The target is a DUF2508 family protein.

Target sequence: MKELKETIADMTSTDYRRRMAAEYNQLKIRVEKLENMLDDLDAGTLPFTPRCPRSLLYCQYRAMLKYLNALELRAAVEGIML

Starting antibody Fv, numbered sequentially along each chain: VH: EVQLQESGTELVKPGASVKISCKASGYNFTFYFNHWVKQRPEQGLEWIGYIANEIDIIKYNEKFKVKATLTADQSSSTAYMQLNSLTSEDSAVYFCKRSRSPYSPRQYWGQGTTLTVSS VL: DIELTQSPSSLSASLGGKVTITCKASQDISDYLGWYQHKPGKGPRLLIHYADKLVPGIPSRFRGSGSGRDYSFSISNLEGGDIATYYCLQFYKGFTFGGGTKLEIK

A model of the two together, with the target as the first chain:
Amino acid sequence: MKELKETIADMTSTDYRRRMAAEYNQLKIRVEKLENMLDDLDAGTLPFTPRCPRSLLYCQYRAMLKYLNALELRAAVEGIML
Amino acid sequence: EVQLQESGTELVKPGASVKISCKASGYNFTFYFNHWVKQRPEQGLEWIGYIANEIDIIKYNEKFKVKATLTADQSSSTAYMQLNSLTSEDSAVYFCKRSRSPYSPRQYWGQGTTLTVSS
Amino acid sequence: DIELTQSPSSLSASLGGKVTITCKASQDISDYLGWYQHKPGKGPRLLIHYADKLVPGIPSRFRGSGSGRDYSFSISNLEGGDIATYYCLQFYKGFTFGGGTKLEIK
């Protein structure tokens, strides 16, 4: 699994294909981290209490998944390797 | 505890269509991705596609996008797969899988639906 | 499309022994690979996620390793309950299973 710091260099690449791949990989990592936090919250094993309501965190999570899917679709149409 | 119950074994004629189901019981995610996987003894496992109807996402393996149609009913926690224009190559066990995201390690699997296509 | 070449297709080993299964991808898949156990009459069971991350509840005698295109999976201290077919799955671009490895224990 890639770390967030590994996406930084390509975020500012002059090649838009690299920029899009970096955007996708960063989003994917953030989705996975938020998913893990929500799973721990629902299981009662999260070591802290989020200040945001659960419903807002799930709203963010759904939005991020739709965004991730849109990037996958764009990449397929444009022939970009993510 | 979450359990996925698939529809029972089907025996169908070539050229027909079949619709198989996957219903969740117990405590389930309010939002999920439902995947379908095809298993043939000598071909192994093949991913067919997934659906997350709540957020209007459907994705198919290119190989199956004409063969299969995925739908879901949120109120009954049931996902469906329709297979069209059946041939002997569609004879297989079909598994459903549910997860919160397509890539999540926290997964739930059905027991499989055996489909036999014979003349 | 990304193909996975899984080797060997079948294995025979002794109780208490160790086996290793390999999975080679047709391109770099950046550790987006899982290992599944499948027994007849049951759904597949995910053992290893992201190449080397043990799924909670899975014994540590199951191990994954590798990177890029080349991945390995091993089972130590083999038990009778390990008789199954094992599959790798890539989830970097779409989802592709390897051909499977049927494990028998003598």

Every structure here is a prediction, and every statement about binding is inferred from those structures rather than measured.

The first design makes light-chain Y50D in CDR-L2, where the tyrosine rests against target M1 and E32 and hydrogen-bonds to E32. The edit seems not to matter for predicted binding, so the starting antibody remains the current lead. The aspartate forms a salt bridge with target K2 but sits near the like-charged E32, and the two effects may cancel.

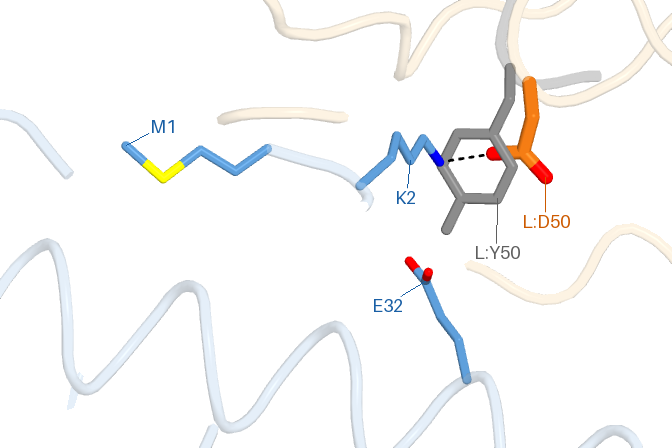
Light-chain Y50D is shown with target M1, K2 and E32, with the old side chain in gray, the new one in orange and target residues in blue. Throughout, dashed lines are the polar contacts of just the one model drawn; a bond that most other predictions lack is treated as absent in the text.

Light-chain D31E lengthens a CDR-L1 aspartate that hydrogen-bonds to the backbone of target M1. The variant's predicted binding parallels that of the current lead, and the edit is not kept. The glutamate only grazes M1, which suggests that the hydrogen bond contributes little.

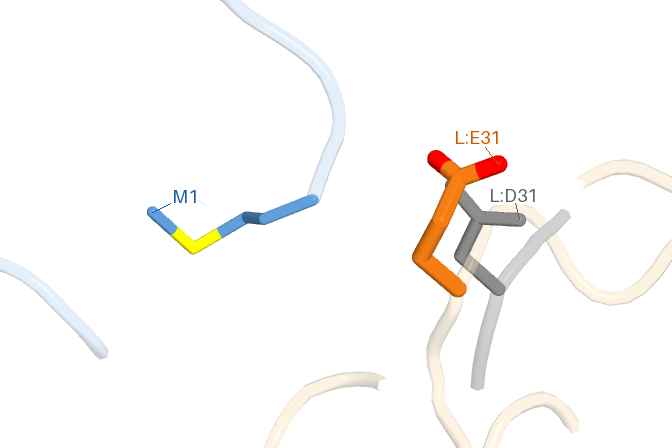
Light-chain D31E is shown with target M1.

Next, heavy-chain I57Y is combined with light-chain S30Q and Y92L. The isoleucine touches target N69, the serine brushes target M1 and K2, and the tyrosine lies against target L82 and hydrogen-bonds to its backbone. These edits make the antibody bind far worse in the prediction and are discarded. No reliable pose emerges, so we cannot tell which is responsible.

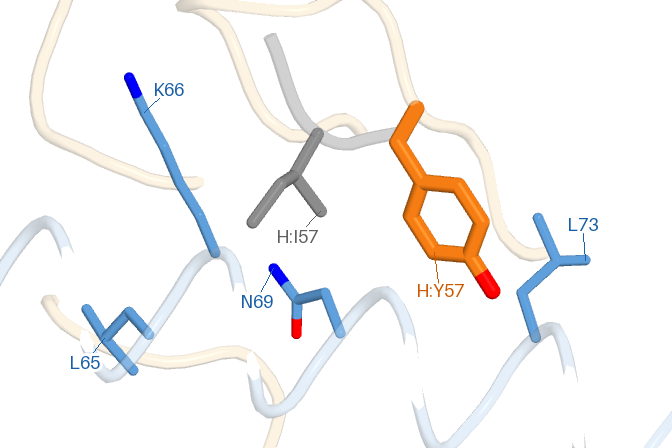
Heavy-chain I57Y is shown with target L65, K66, N69 and L73.

Heavy-chain F33Y and light-chain Y32H alter two aromatic residues, which contact target L65 and K28 respectively. With both in place, predicted binding is about the same, and the current lead stands. The new tyrosine still meets L65, while the histidine hydrogen-bonds to K28. Each site keeps a ring and a partner, which may explain the tolerance.

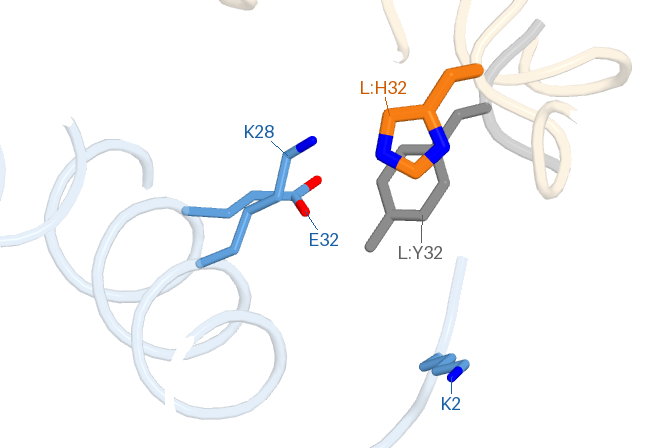
Light-chain Y32H is shown with target K2, K28 and E32.

Heavy-chain R106Q replaces a CDR-H3 arginine lying against target D39, and light-chain Y50W enlarges the ring beside target M1 and E32. The pair seems to hurt predicted binding and is dropped. The model cannot place this variant with confidence. Losing a positive charge near D39 or crowding the light-chain site could each be the cause.

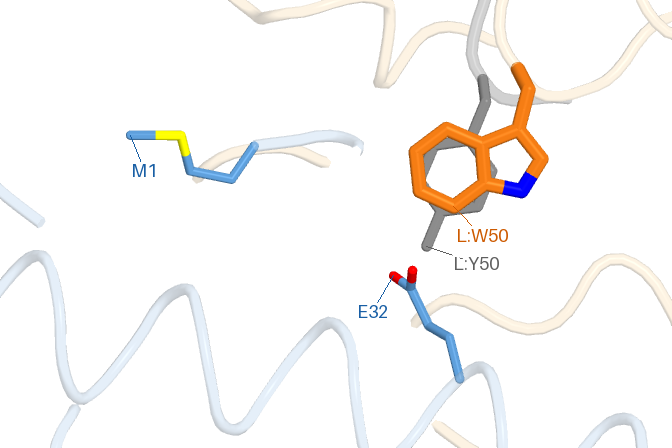
Light-chain Y50W is shown with target M1 and E32.

Another design brings together heavy-chain E54D, K59I and S104D. The glutamate has no lasting target contact, the lysine forms a salt bridge with target E72, and the serine hydrogen-bonds to target E35. In predicted binding, the variant underperforms the current lead by a wide margin and is set aside. Its pose is uncertain. Removing the partner of E72 and placing an acid beside E35 are both plausible costs, though neither is tested alone.

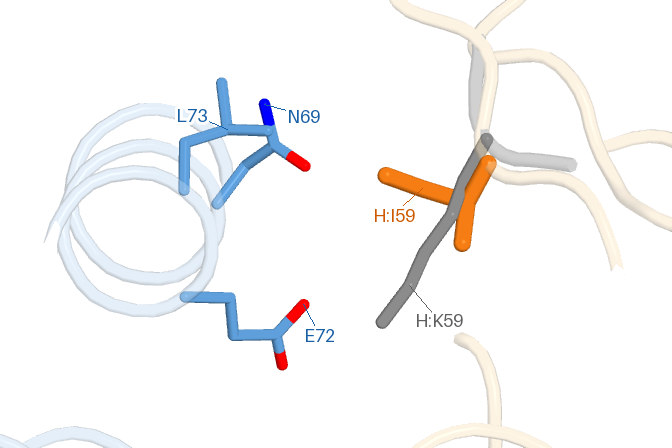
Heavy-chain K59I is shown with target N69, E72 and L73, with the variant superimposed on the earlier design's pose.

Heavy-chain E54D is now paired with heavy-chain R100L. That CDR-H3 arginine forms salt bridges with target D39 and D42, lies against target Y58 and Y61, and hydrogen-bonds to Y58. The two edits make the antibody bind far better in the prediction, and this design becomes the current lead.

The leucine keeps the contact with Y61, while heavy-chain R106 now pairs with both D39 and D42. In CDR-H2, heavy-chain D54 forms a salt bridge with target R62, and heavy-chain D56 gains one with target K66. One arginine apparently suffices for the acidic patch, while the basic patch acquires two partners. The credit cannot be divided between the edits.

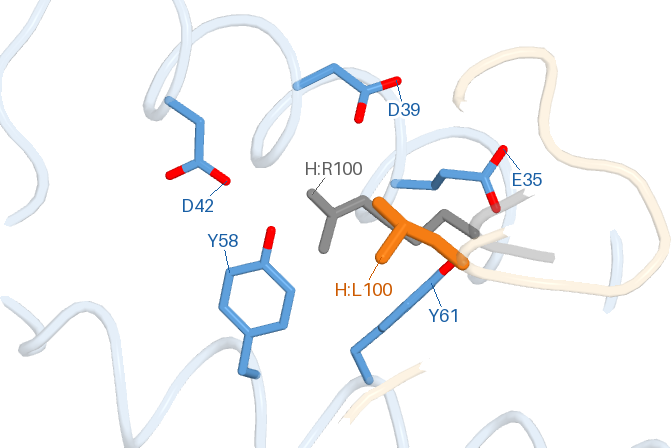
Heavy-chain R100L is shown with target E35, D39, D42, Y58 and Y61.

Heavy-chain R106G removes the side chain that now bridges to target D39 and D42 and hydrogen-bonds to target Y58. With glycine in place, predicted binding is weaker, and the arginine stays. The glycine makes no steady contact, so the likely cost is leaving the two acids without their positive partner.

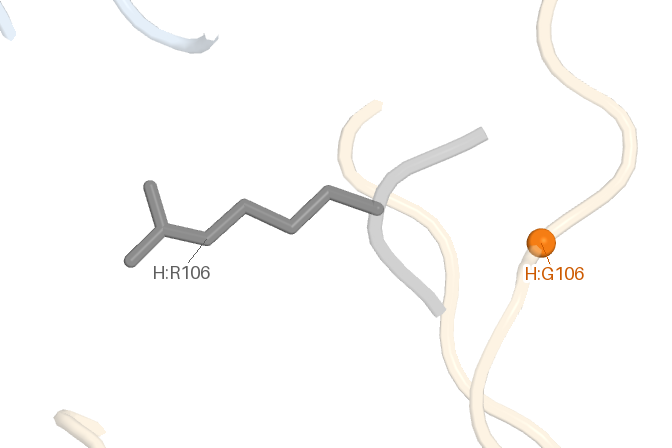
Heavy-chain R106G is shown with the old binder superimposed on the new pose and no target residue near enough to draw.

Heavy-chain S104K changes a serine lying against target E35, and light-chain Y92V changes the tyrosine bonded to the backbone of target L82. The combination seems to hurt predicted binding and is not retained. The lysine touches E35 and hydrogen-bonds to target N36 but forms no salt bridge, and the valine loses touch with the target. Heavy-chain L100, S101 and R106 also lose packing contacts, so a disturbed CDR-H3 may be part of the explanation.

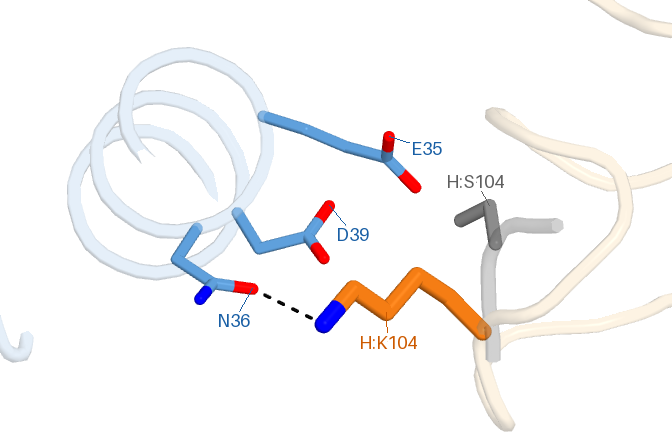
Heavy-chain S104K is shown with target E35, N36 and D39.

Heavy-chain S101R enlarges a serine that hydrogen-bonds to target E35 and touches target L65. The variant's predicted binding falls far short of the current lead's, and the edit is rejected. The new arginine lies against target E35 and Y61 and bridges to target D39, but heavy-chain R106 loses both its salt bridges and heavy-chain L100 leaves Y61. The bulky side chain seems to displace its neighbors: a new salt bridge can cost more than it brings.

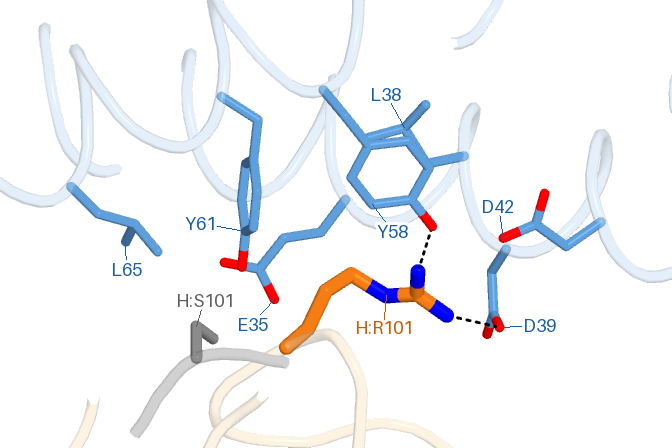
Heavy-chain S101R is shown with target E35, D39, D42, Y61 and L65.

Heavy-chain R106N puts a short, neutral amide in place of the arginine paired with target D39 and D42. The edit makes the antibody bind worse in the prediction, so the current lead is unchanged. Asparagine manages a hydrogen bond to D39 but no salt bridge. As with glycine, this version of the loop appears to miss the charge and reach of arginine.

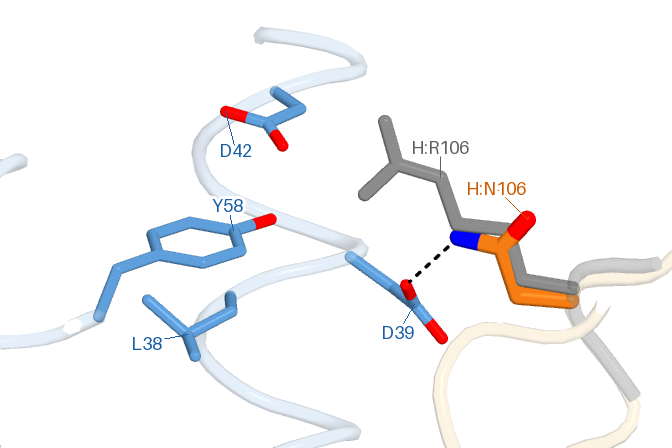
Heavy-chain R106N is shown with target L38, D39, D42 and Y58.

The following design combines heavy-chain R106N with heavy-chain S101G and P102L. The arginine holds the two target acids, the serine contacts target E35 and L65, and the proline only skims L65. With all three in place, predicted binding is stronger, and they are carried forward in a new current lead.

The glycine and asparagine contribute little direct contact. However, the backbone of heavy-chain L102 now hydrogen-bonds to target E35 and Y61, and that of heavy-chain Y103 to E35. Replacing proline frees a backbone NH, and glycine allows conformations that other residues resist, so the loop can probably settle differently. Since R106N alone is unfavorable, the gain seems to need one or both of the other edits. An edit's value depends on the loop around it.

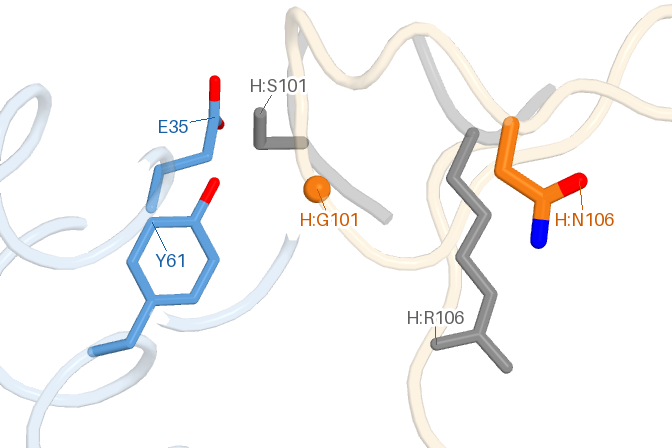
Heavy-chain R106N and S101G are shown with target E35 and Y61, with the old binder superimposed on the new pose.

Heavy-chain L102W enlarges the residue whose backbone bonds to target E35 and Y61. It seems to hurt predicted binding, and leucine is retained. The tryptophan reaches target L65 and L68, but the backbone hydrogen bonds at this position disappear. Extra hydrophobic contact apparently does not make up for them.

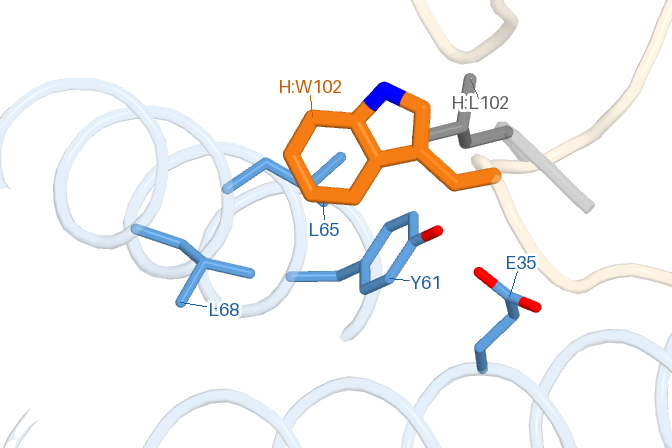
Heavy-chain L102W is shown with target E35, Y61, L65 and L68.

Heavy-chain D56T, I57F and Y103N come next. The aspartate bridges to target K66, the isoleucine touches target L65 and N69, and the tyrosine meets target E35 through both packing and a backbone hydrogen bond. The variant's predicted binding parallels that of the current lead, which stays. The threonine and asparagine make only glancing contacts, while the phenylalanine lies across target R62, L65 and K66. The pose shifts, bringing CDR-H1 to target R54 and D42, so new contacts may offset the lost ones.

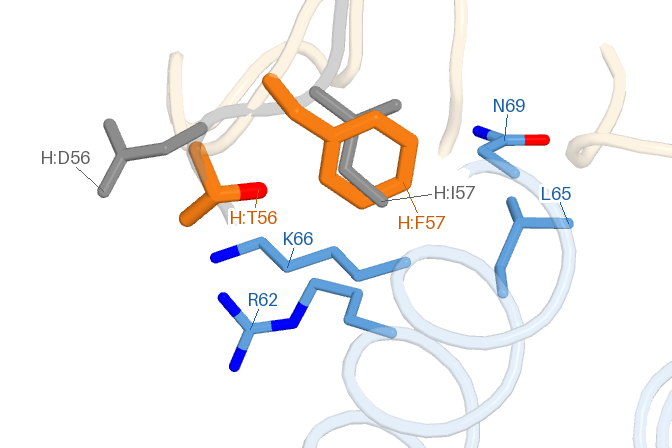
Heavy-chain I57F and D56T are shown with target R62, L65, K66 and N69, with the old binder superimposed on the new pose.

Light-chain Y92G removes the ring from a CDR-L3 residue that now hydrogen-bonds through its backbone to target K28. The edit leaves the antibody binding no differently in the prediction and is not adopted. Glycine makes the same backbone bond, suggesting that the ring is dispensable in this pose.

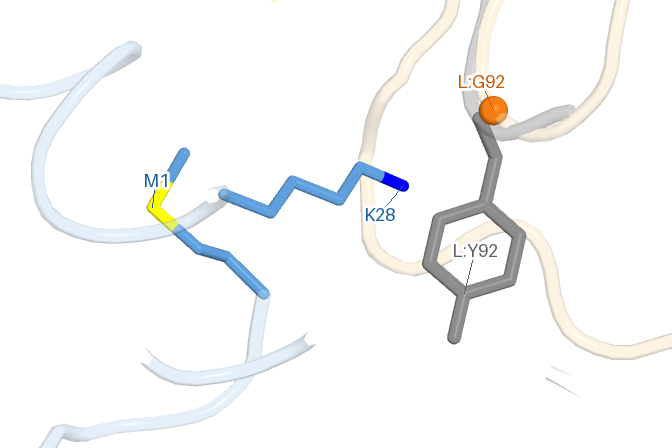
Light-chain Y92G is shown with target M1 and K28.

Light-chain K93I changes the neighboring lysine, which scarcely reaches target L82. With isoleucine in place, predicted binding is stronger, and this becomes the current lead. The isoleucine settles against L82, probably a better match for that hydrophobic residue than a charged side chain. Contacts also change in CDR-H3: heavy-chain L102 meets target L65, and heavy-chain Y103 touches target V31 and hydrogen-bonds to target K28.

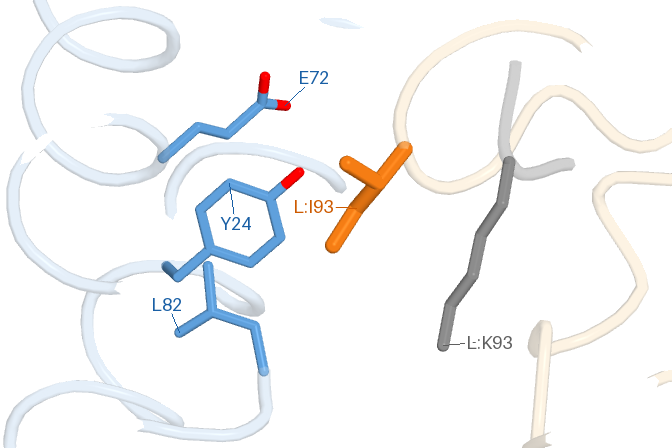
Light-chain K93I is shown with target Y24, E72 and L82.

Heavy-chain G101S restores the serine where glycine lightly brushes target E35 and Y61. It comes with heavy-chain Y103F, at the tyrosine that contacts target K28, V31 and E35. Together they seem to hurt predicted binding, and neither is kept. The serine hydrogen-bonds to target D39, while the phenylalanine keeps the backbone bond to E35 but loses the hydrogen bond to K28 and the contact with V31. The missing hydroxyl, reduced loop flexibility or both may be responsible.

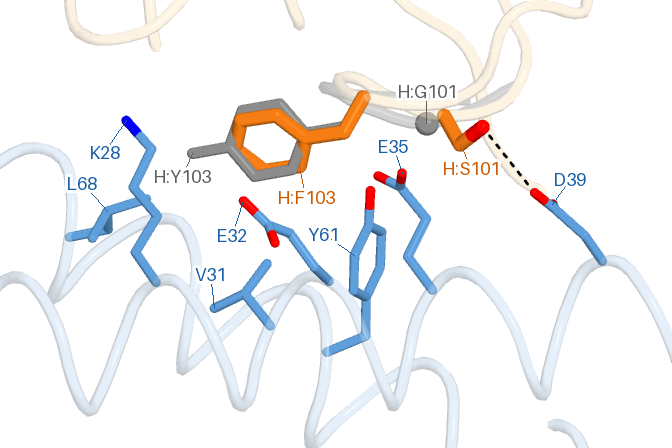
Heavy-chain Y103F and G101S are shown with target K28, V31, E32, E35, D39 and Y61.

Heavy-chain N34D changes a CDR-H1 asparagine that has no regular contact with the target. The variant's predicted binding outperforms that of the current lead, and the edit is kept. The aspartate makes no steady contact either. Elsewhere, heavy-chain T30 gains a hydrogen bond to target R54, heavy-chain I57 meets target K66, and the backbone of light-chain Y92 bonds to target Y24. The effect is presumably indirect, and the contacts do not reveal how it arises.

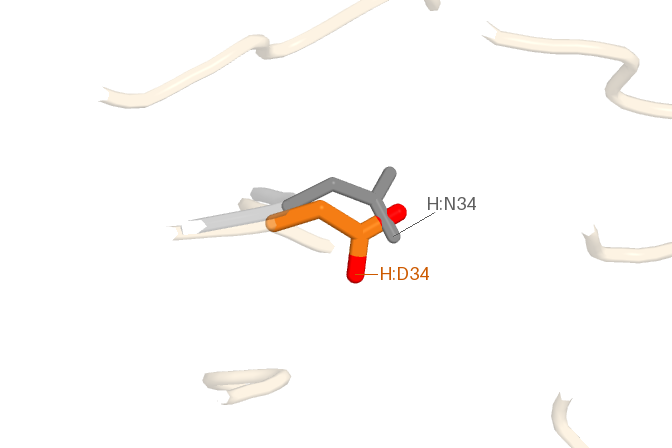
Heavy-chain N34D is shown with no target residue close enough to draw.

This design is the best overall, with a confidently modelled interface and far better predicted binding than the starting antibody. It carries heavy-chain N34D, E54D, R100L, S101G, P102L and R106N, together with light-chain K93I.

Final sequence: VH: EVQLQESGTELVKPGASVKISCKASGYNFTFYFDHWVKQRPEQGLEWIGYIANDIDIIKYNEKFKVKATLTADQSSSTAYMQLNSLTSEDSAVYFCKRSLGLYSPNQYWGQGTTLTVSS VL: DIELTQSPSSLSASLGGKVTITCKASQDISDYLGWYQHKPGKGPRLLIHYADKLVPGIPSRFRGSGSGRDYSFSISNLEGGDIATYYCLQFYIGFTFGGGTKLEIK

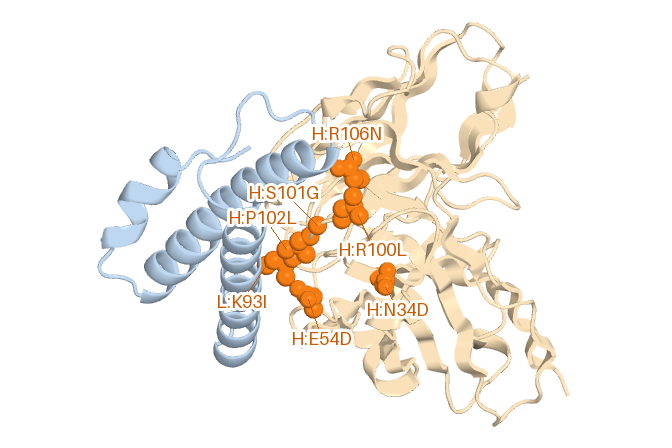
The final complex is shown with the target in pale blue, the binder in pale orange and the side chains that differ from the start as orange spheres.

For this target, the predictions favor a CDR-H3 that offers its backbone to target E35 and Y61. The best arrangement has glycine at heavy-chain 101, leucine at 102 and tyrosine at 103, the last reaching target K28 and V31. Around it, hydrophobic heavy-chain F31, F33, I55 and I57 cover the helix running from target Y58 to N69. Complementary charges flank these contacts, with heavy-chain D54 facing target R62 and heavy-chain K59 facing target E72, although neither is tested alone. Heavy-chain 106 favors arginine beside target D39 and D42 in the earlier loop, but accommodates asparagine once positions 101 and 102 change.

On the light chain, the predictions favor a hydrophobic residue at 93, against target L82. The tested edits at light-chain 31, 32 and 50 near the target's N-terminus bring no gain. Light-chain Y92 makes many contacts in the final model, though its ring is dispensable in an earlier one. Heavy-chain D34 is favored without touching the target.

The predictions argue against arginine at heavy-chain 101 and tryptophan at 102, and counsel caution over combinations that alter heavy-chain K59 or S104. Above all, they disfavor bulky CDR-H3 side chains that win contacts of their own at the expense of the loop's existing bonds.